# Mutating an antibody Fv against a 3-hydroxyisobutyrate dehydrogenase-like protein

The target was the 3-hydroxyisobutyrate dehydrogenase-like NAD-binding domain-containing protein from an Alphaproteobacteria bacterium.

Target sequence: MGNLQHVGPVGAGHAMKALNNYVSAAGLLASFQALATAKDAGISPETFIKVINSSTGRNNTTEVKLEKFVLPETFNSGFALQLMAKDVNIARELIETAGYTTPVTPALAACLDSAVSALGQEADHTALYSYVTDKPDAESLDK

Starting Fv, with the heavy chain (HC) and light chain (LC) each numbered sequentially: VH: QVQLLESGAVLARPGTSVKISCKASGFDVSDYAMHWVKQRPGQGLEWIGGNDPNLVLIMYDPKFQGRVTITADTSTSTVFMELSSLRSEDTAVYYCAREQNESLAYWGQGTLVTVSS VL: DIQMTQSPSSLSASVGDRVTITCKASQDIHKYLSWYQQKPEKAPKSLIYYTNNLLDGVPSRFSGSGSGTDYTLTISSLQPEDFATYYCLQFFDVLRTFGGGTKVEIK

In silico complex, binder last:
């Protein structure tokens, strides 16, 4: 009976997985941008993690992934970015079919797809940090 | 290096229970989905169940629901599978496996459970 | 549950032959399919994840393809060490299911 108590009718487990990965990917991207910005502002990664994990911005990325995979620069969580991107695209389709459209959902999906193209099909999802922190040349921005 | 070391072979009587351990090294067991797979002599692979740290859930194939319990002890880096009310068809090799990239990338050596009639 | 139908159940082939093994899912699994090799009395070994991505150390003669419900493992030039049983596994649903297996025997 315990397994038959999954989250709903047949297929609901797939929907829950995709929706969880959508939420997780949003937190991942936002946390990477925030950490990079904090570092540029002179906030140590250790201080960033301590403060945000005691605050309302805490999420799986800030509680687990930054210390284990990002700060050591190992990027070896065991979950490929291309798989996260495909789950996010599945979640986008579910959300749009249900009628809960926002600019955020397609923008996140597009960002992950672009990151997969830039980093390669075998990149770990935590390597998204490298994509986020790859700043354009200041000279190139004047174009 | 990633290693999964399972407990030794078990000879059990019908109606009893068995608890198989899978000791993990080279990674934090709380960070990865761990799965259990059954293989009866001369037959194919059958997924029993697994945990998913992303969903914080343990899922079981309906064929095993009610008789199987998967647990973990993060302090010893060990995952367990307990199978109750043993029957002759439970005679099999039981593998633990670690998920990576939504595949079972690392496997234990297997634990033979023999249920004597 | 998603049912996985694997064919053939067995085959015999010579060294150098091209071998093709198929898995058919009872519904669209969106390429969430992995392939495994198992030699007698050994634990399975993962070969391919997400339809066509080879794991490190897997020889390039192995390849995967497919979409929707139909998936294929190909060994382009069979080698003596490829004698084994091969399984597919769908990872689309939280309830994972294996195919029935294909035993490859080398003549």

All structures and changes in binding described here were computed predictions, not laboratory measurements.

## HC asparagine 101 to leucine

The first variant changed HC asparagine 101 to leucine, and the modelled interface deteriorated. In the starting design, this CDR-H3 residue lay against target Leu83, hydrogen-bonded to the backbone of target Ala80 and paired its own backbone with that of target Gly78. Leucine is similar in size, but its side chain cannot form hydrogen bonds, which may have been the problem. The variant could not be placed reliably on the target, so its new contacts were unknown. The starting design remained the incumbent, the best so far and the basis for the next variant.

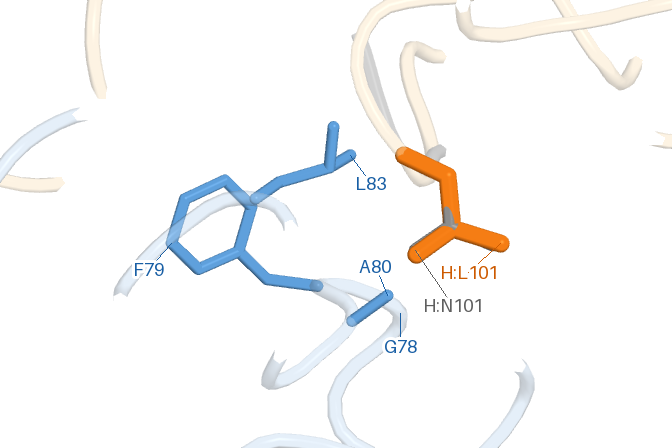
HC asparagine 101 (gray) to leucine (orange), with the variant overlaid on the earlier pose and target Gly78, Phe79, Ala80 and Leu83 in blue. Only one of the repeated predictions is pictured each time, with dashes for its possible hydrogen bonds; the text goes by what most predictions agree on, which may be fewer bonds.

## LC phenylalanine 92 to leucine

Mutating LC phenylalanine 92 to leucine was predicted to be deleterious. The CDR-L3 phenylalanine had rested against target His14, whereas the variant had no dependable binding geometry. Both side chains are hydrophobic, so a flat aromatic face may have suited the histidine ring better than a branched chain did.

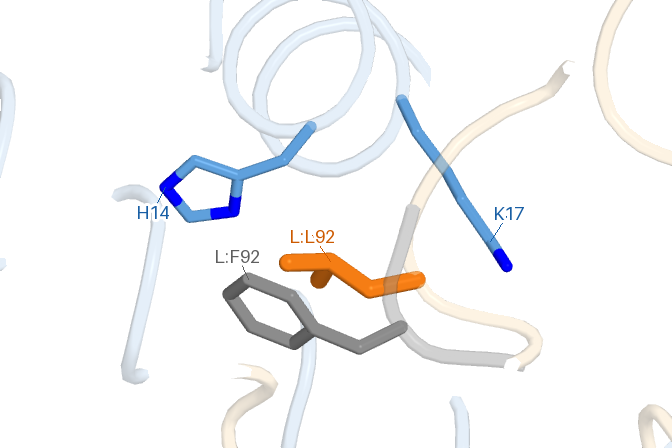
LC phenylalanine 92 to leucine, beside target His14 and Lys17.

## HC aspartate 31 to glycine and LC asparagine 53 to tyrosine

A variant combining HC aspartate 31 to glycine with LC asparagine 53 to tyrosine was predicted to bind more weakly than the incumbent. HC Asp31, in CDR-H1, had lain against target Lys68 and formed a salt bridge with it, while LC Asn53, in CDR-L2, had hydrogen-bonded to target Gln82. Glycine removed the charge, and tyrosine put a bulky ring where a small polar group had been. The resulting complex was uncertain, and either mutation could have been responsible.

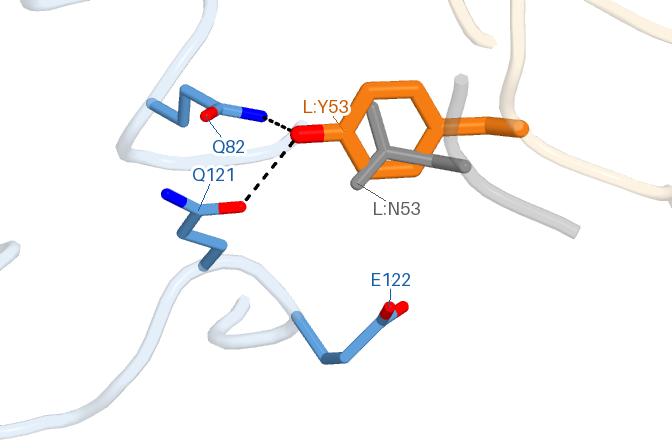
LC asparagine 53 to tyrosine, with target Gln82, Gln121 and Glu122.

## HC aspartate 28 to tryptophan

Predicted affinity was lower after mutation of HC aspartate 28 to tryptophan. This CDR-H1 aspartate had also formed a salt bridge with target Lys68, which a large neutral ring cannot reproduce. Losing that attraction was a plausible cause, although the tryptophan's own position was unresolved.

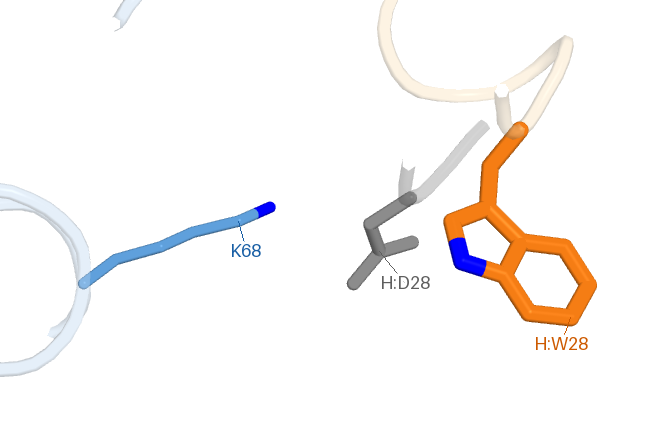
HC aspartate 28 to tryptophan, near target Lys68.

## LC aspartate 93 to serine

Changing LC aspartate 93 to serine gave what was expected to be a weaker binder. The aspartate, in CDR-L3, had only grazed target His14, and the variant yielded no trustworthy arrangement to compare. The contacts did not explain this result.

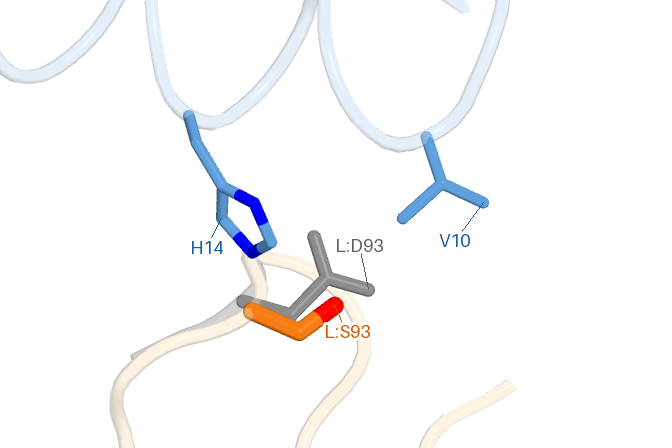
LC aspartate 93 to serine, with target Val10 and His14.

## HC aspartate 28 to tyrosine and HC glutamate 102 to aspartate

When HC aspartate 28 to tyrosine was paired with HC glutamate 102 to aspartate, the modelled interface deteriorated. The first mutation again removed a charged partner of target Lys68. HC Glu102, in CDR-H3, had occupied a mixed environment on the target: it formed a salt bridge with Lys17 and pressed against Phe79 and Leu83, but sat near the like charge of Asp87. Aspartate kept the charge while offering less reach and less packing surface. The variant's placement was unreliable, and the effects of the two mutations could not be separated.

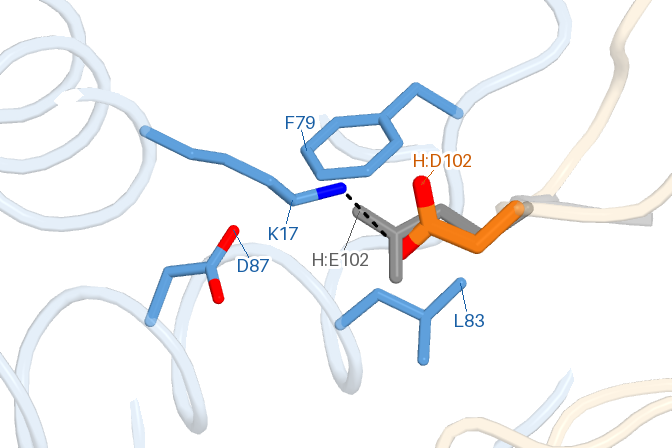
HC glutamate 102 to aspartate, among target Lys17, Phe79, Leu83 and Asp87.

## LC aspartate 93 to asparagine

The mutation of LC aspartate 93 to asparagine was predicted to be deleterious. Asparagine nearly preserves the shape of aspartate, yet no convincing complex emerged. Since serine had also removed the negative charge, that charge may have mattered, though the original glancing contact with target His14 did not show why.

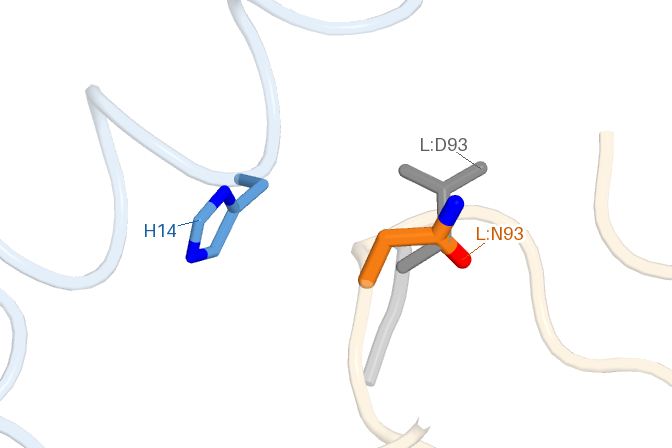
LC aspartate 93 to asparagine, next to target His14.

## HC glutamate 102 to isoleucine

With HC glutamate 102 to isoleucine, the Fv was predicted to bind more weakly. Isoleucine removed the like charge near target Asp87, but it also gave up the salt bridge to target Lys17 and offered no polar group in exchange. Its contacts could not be established. Hydrophobicity alone appeared insufficient for a site that mixed greasy and charged residues.

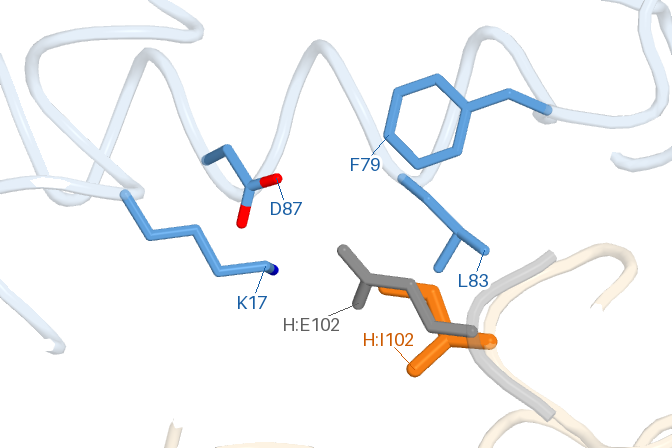
HC glutamate 102 to isoleucine, with target Lys17, Phe79, Leu83 and Asp87.

## HC asparagine 101 to serine and LC valine 94 to proline

The next variant carried HC asparagine 101 to serine and LC valine 94 to proline, and its predicted affinity was lower. Serine may have been too short to reproduce the asparagine's contacts with target Ala80 and Leu83. LC Val94 had sat against target Gly13, and proline, which restricts the backbone, could have reshaped CDR-L3. With both changed at once and the binding mode in doubt, neither explanation could be singled out.

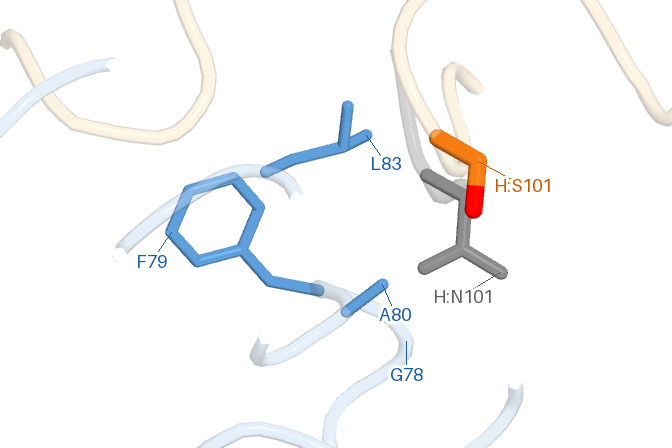
HC asparagine 101 to serine, alongside target Gly78, Phe79, Ala80 and Leu83.

## LC phenylalanine 91 to arginine

The modelled interface deteriorated on changing LC phenylalanine 91 to arginine. This CDR-L3 phenylalanine had made no consistent contact with the target, and the arginine could not be located with confidence, so contacts offered no explanation. One possibility was that the ring supported neighbouring binder loops.

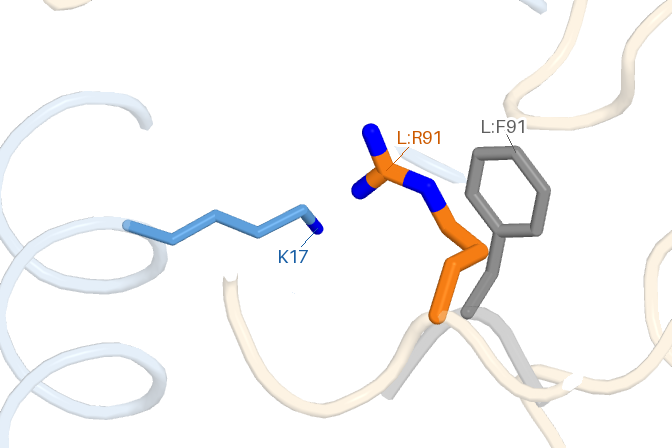
LC phenylalanine 91 to arginine, shown with target Lys17.

## LC tyrosine 49 to leucine

The variant bearing LC tyrosine 49 to leucine was expected to be a weaker binder. Although a framework residue, the tyrosine had leaned on target Leu83. The shorter leucine may have failed to fill that space, but the predicted complex was too uncertain to tell. The starting design was still the incumbent, with none of the mutations so far carried forward.

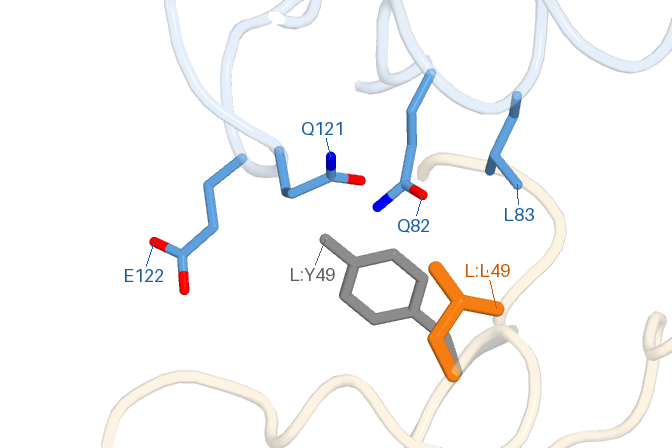
LC tyrosine 49 to leucine, with the variant overlaid on the earlier pose beside target Gln82, Leu83, Gln121 and Glu122.

## LC tyrosine 50 to alanine

Mutating LC tyrosine 50 to alanine was predicted to be beneficial, and this variant became the incumbent. The CDR-L2 tyrosine had lain across Gln82, Leu83 and Lys86 on a target helix, whereas alanine only brushed Leu83 and Lys86. Elsewhere, LC His30 gained packing against target Ile90, and HC Leu55 lost its contact with target Met16.

Removing the large ring may have let the light chain settle more comfortably against the helix. A side chain that touches the target is not necessarily helping.

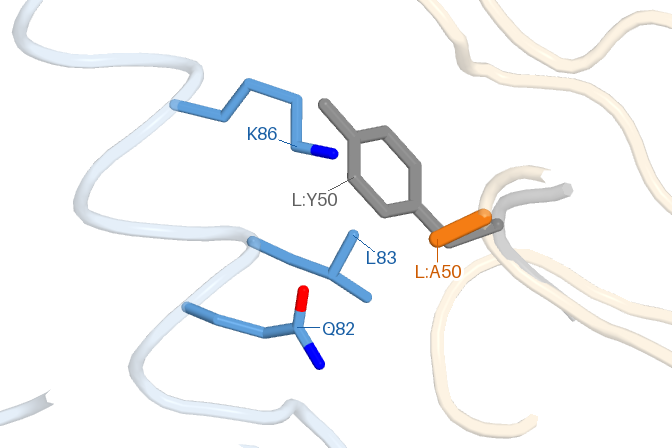
LC tyrosine 50 to alanine, facing target Gln82, Leu83 and Lys86.

## HC glutamate 102 to tyrosine

After mutation of HC glutamate 102 to tyrosine, predicted affinity was much higher than the incumbent's. The salt bridge disappeared, but the tyrosine nestled among target Lys17, Phe79, Leu83 and Asp87 and hydrogen-bonded to Asp87. In CDR-H1, HC Asp31 lost its packing against target Lys68, and HC Tyr32 lost both a hydrogen bond to the backbone of target Asn76 and its packing against target Ser77.

The likely advantage was that tyrosine replaced a repulsion with a hydrogen bond while supplying a broad ring for packing. Aspartate, tried only in combination, had kept the unfavorable charge, and isoleucine had removed it without providing a polar partner. This variant became the incumbent, retaining LC Ala50.

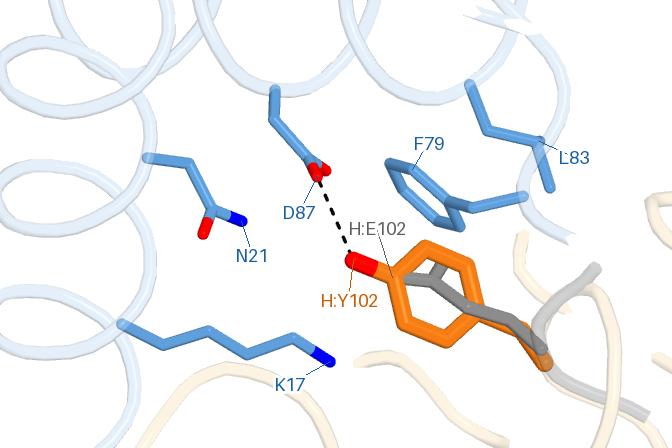
HC glutamate 102 to tyrosine, among target Lys17, Asn21, Phe79, Leu83 and Asp87.

## HC glutamine 100 to asparagine and LC asparagine 53 to threonine

HC glutamine 100 to asparagine and LC asparagine 53 to threonine were introduced together, and the modelled interface improved. Each new residue kept its predecessor's role: HC Asn100, in CDR-H3, rested on target Gly78, and LC Thr53 hydrogen-bonded to target Gln82.

The differences appeared elsewhere. HC Tyr102 gained a hydrogen bond to target Asn21, LC Tyr32 gained packing against target His14, and HC Asn101 recovered the backbone hydrogen bond with target Gly78 seen in the starting design. Meanwhile, HC Asn54 lost its backbone hydrogen bond to target Asn20, and HC Met59 lost contact with target Leu4. The more compact side chains may have allowed the Fv to shift, though neither mutation could be credited alone. Both were carried into the new incumbent.

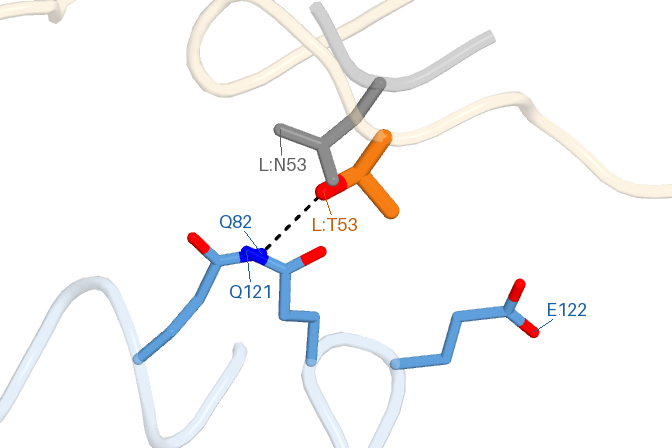
LC asparagine 53 to threonine, with target Gln82, Gln121 and Glu122.

## LC tyrosine 32 to glycine and LC phenylalanine 92 to glycine

Combining LC tyrosine 32 to glycine with LC phenylalanine 92 to glycine produced a variant predicted to bind more weakly, so the incumbent stood. LC Tyr32, in CDR-L1, had packed against target His14, Leu83, Lys86 and Ile90, with hydrogen bonds to target His14 and Asp87. Its replacement merely skimmed target Lys86. LC Phe92 had engaged target His14 through packing and a backbone hydrogen bond, of which glycine kept only a faint contact.

The heavy chain's contacts shifted too. HC Asn54 gained contacts with target Asn20 and Asn21, and HC Leu55 with target Leu4, while HC Tyr32 lost its hydrogen bond to the backbone of target Ser77 and HC Asn100 came away from target Gly78. The gains apparently did not offset these losses and the missing rings, whose separate contributions remained unknown.

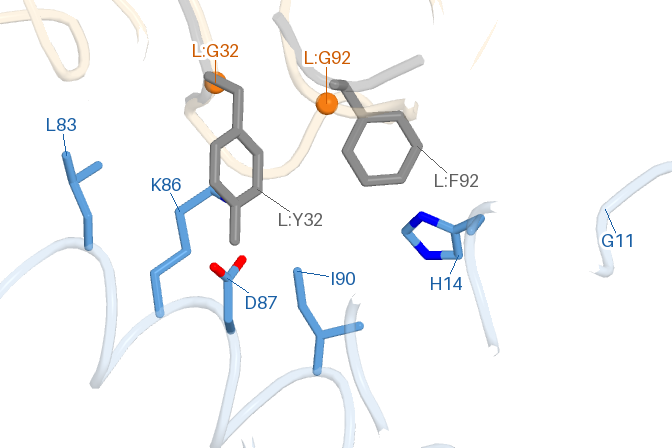
LC tyrosine 32 to glycine and LC phenylalanine 92 to glycine, with target Gly11, His14, Leu83, Lys86, Asp87 and Ile90.

## The final design

The best design overall combined HC glutamine 100 to asparagine, HC glutamate 102 to tyrosine, LC tyrosine 50 to alanine and LC asparagine 53 to threonine. It was predicted to bind far more tightly than the starting design, and its interface was modelled with confidence.

Final sequence: VH: QVQLLESGAVLARPGTSVKISCKASGFDVSDYAMHWVKQRPGQGLEWIGGNDPNLVLIMYDPKFQGRVTITADTSTSTVFMELSSLRSEDTAVYYCARENNYSLAYWGQGTLVTVSS VL: DIQMTQSPSSLSASVGDRVTITCKASQDIHKYLSWYQQKPEKAPKSLIYATNTLLDGVPSRFSGSGSGTDYTLTISSLQPEDFATYYCLQFFDVLRTFGGGTKVEIK

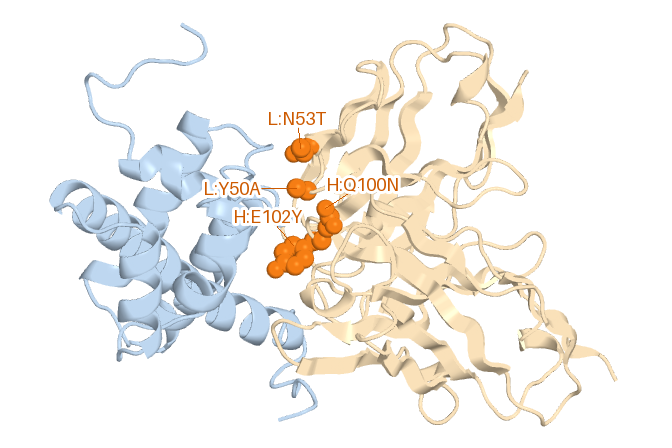
The whole final complex, with the target in pale blue, the binder in pale orange and the side chains that differ from the start as orange spheres.

## What this target wants from a binder

Above all, the predictions favored aromatic side chains able to hydrogen-bond around target Leu83 and Asp87. Tyrosine at HC position 102 gave the clearest gain, also reaching target Lys17, Asn21 and Phe79. LC Tyr32 linked the same helix to target His14, where phenylalanine at LC position 92 was preferred to leucine.

Along the target loop from Ser77 to Ala80, the favored design used backbone-directed hydrogen bonds from HC Tyr32 and HC Asn101, with HC Asn100 packed alongside. Near target Gln82 and Leu83, it had a small residue at LC position 50 and a compact polar one at LC position 53, while keeping LC Tyr49. An acidic CDR-H1 appeared to suit target Lys68, with HC Asp31 supplying the salt bridge in the final complex.

The predictions argued against an acidic residue or isoleucine at HC position 102, leucine at HC position 101, and stripping the rings from LC positions 32 and 92 together. In the starting design, they also disfavored the replacements tried for HC Asp28, LC Phe91 and LC Asp93. The last two had little or no contact with the target, so sparse contact alone did not mark a position as safe to change.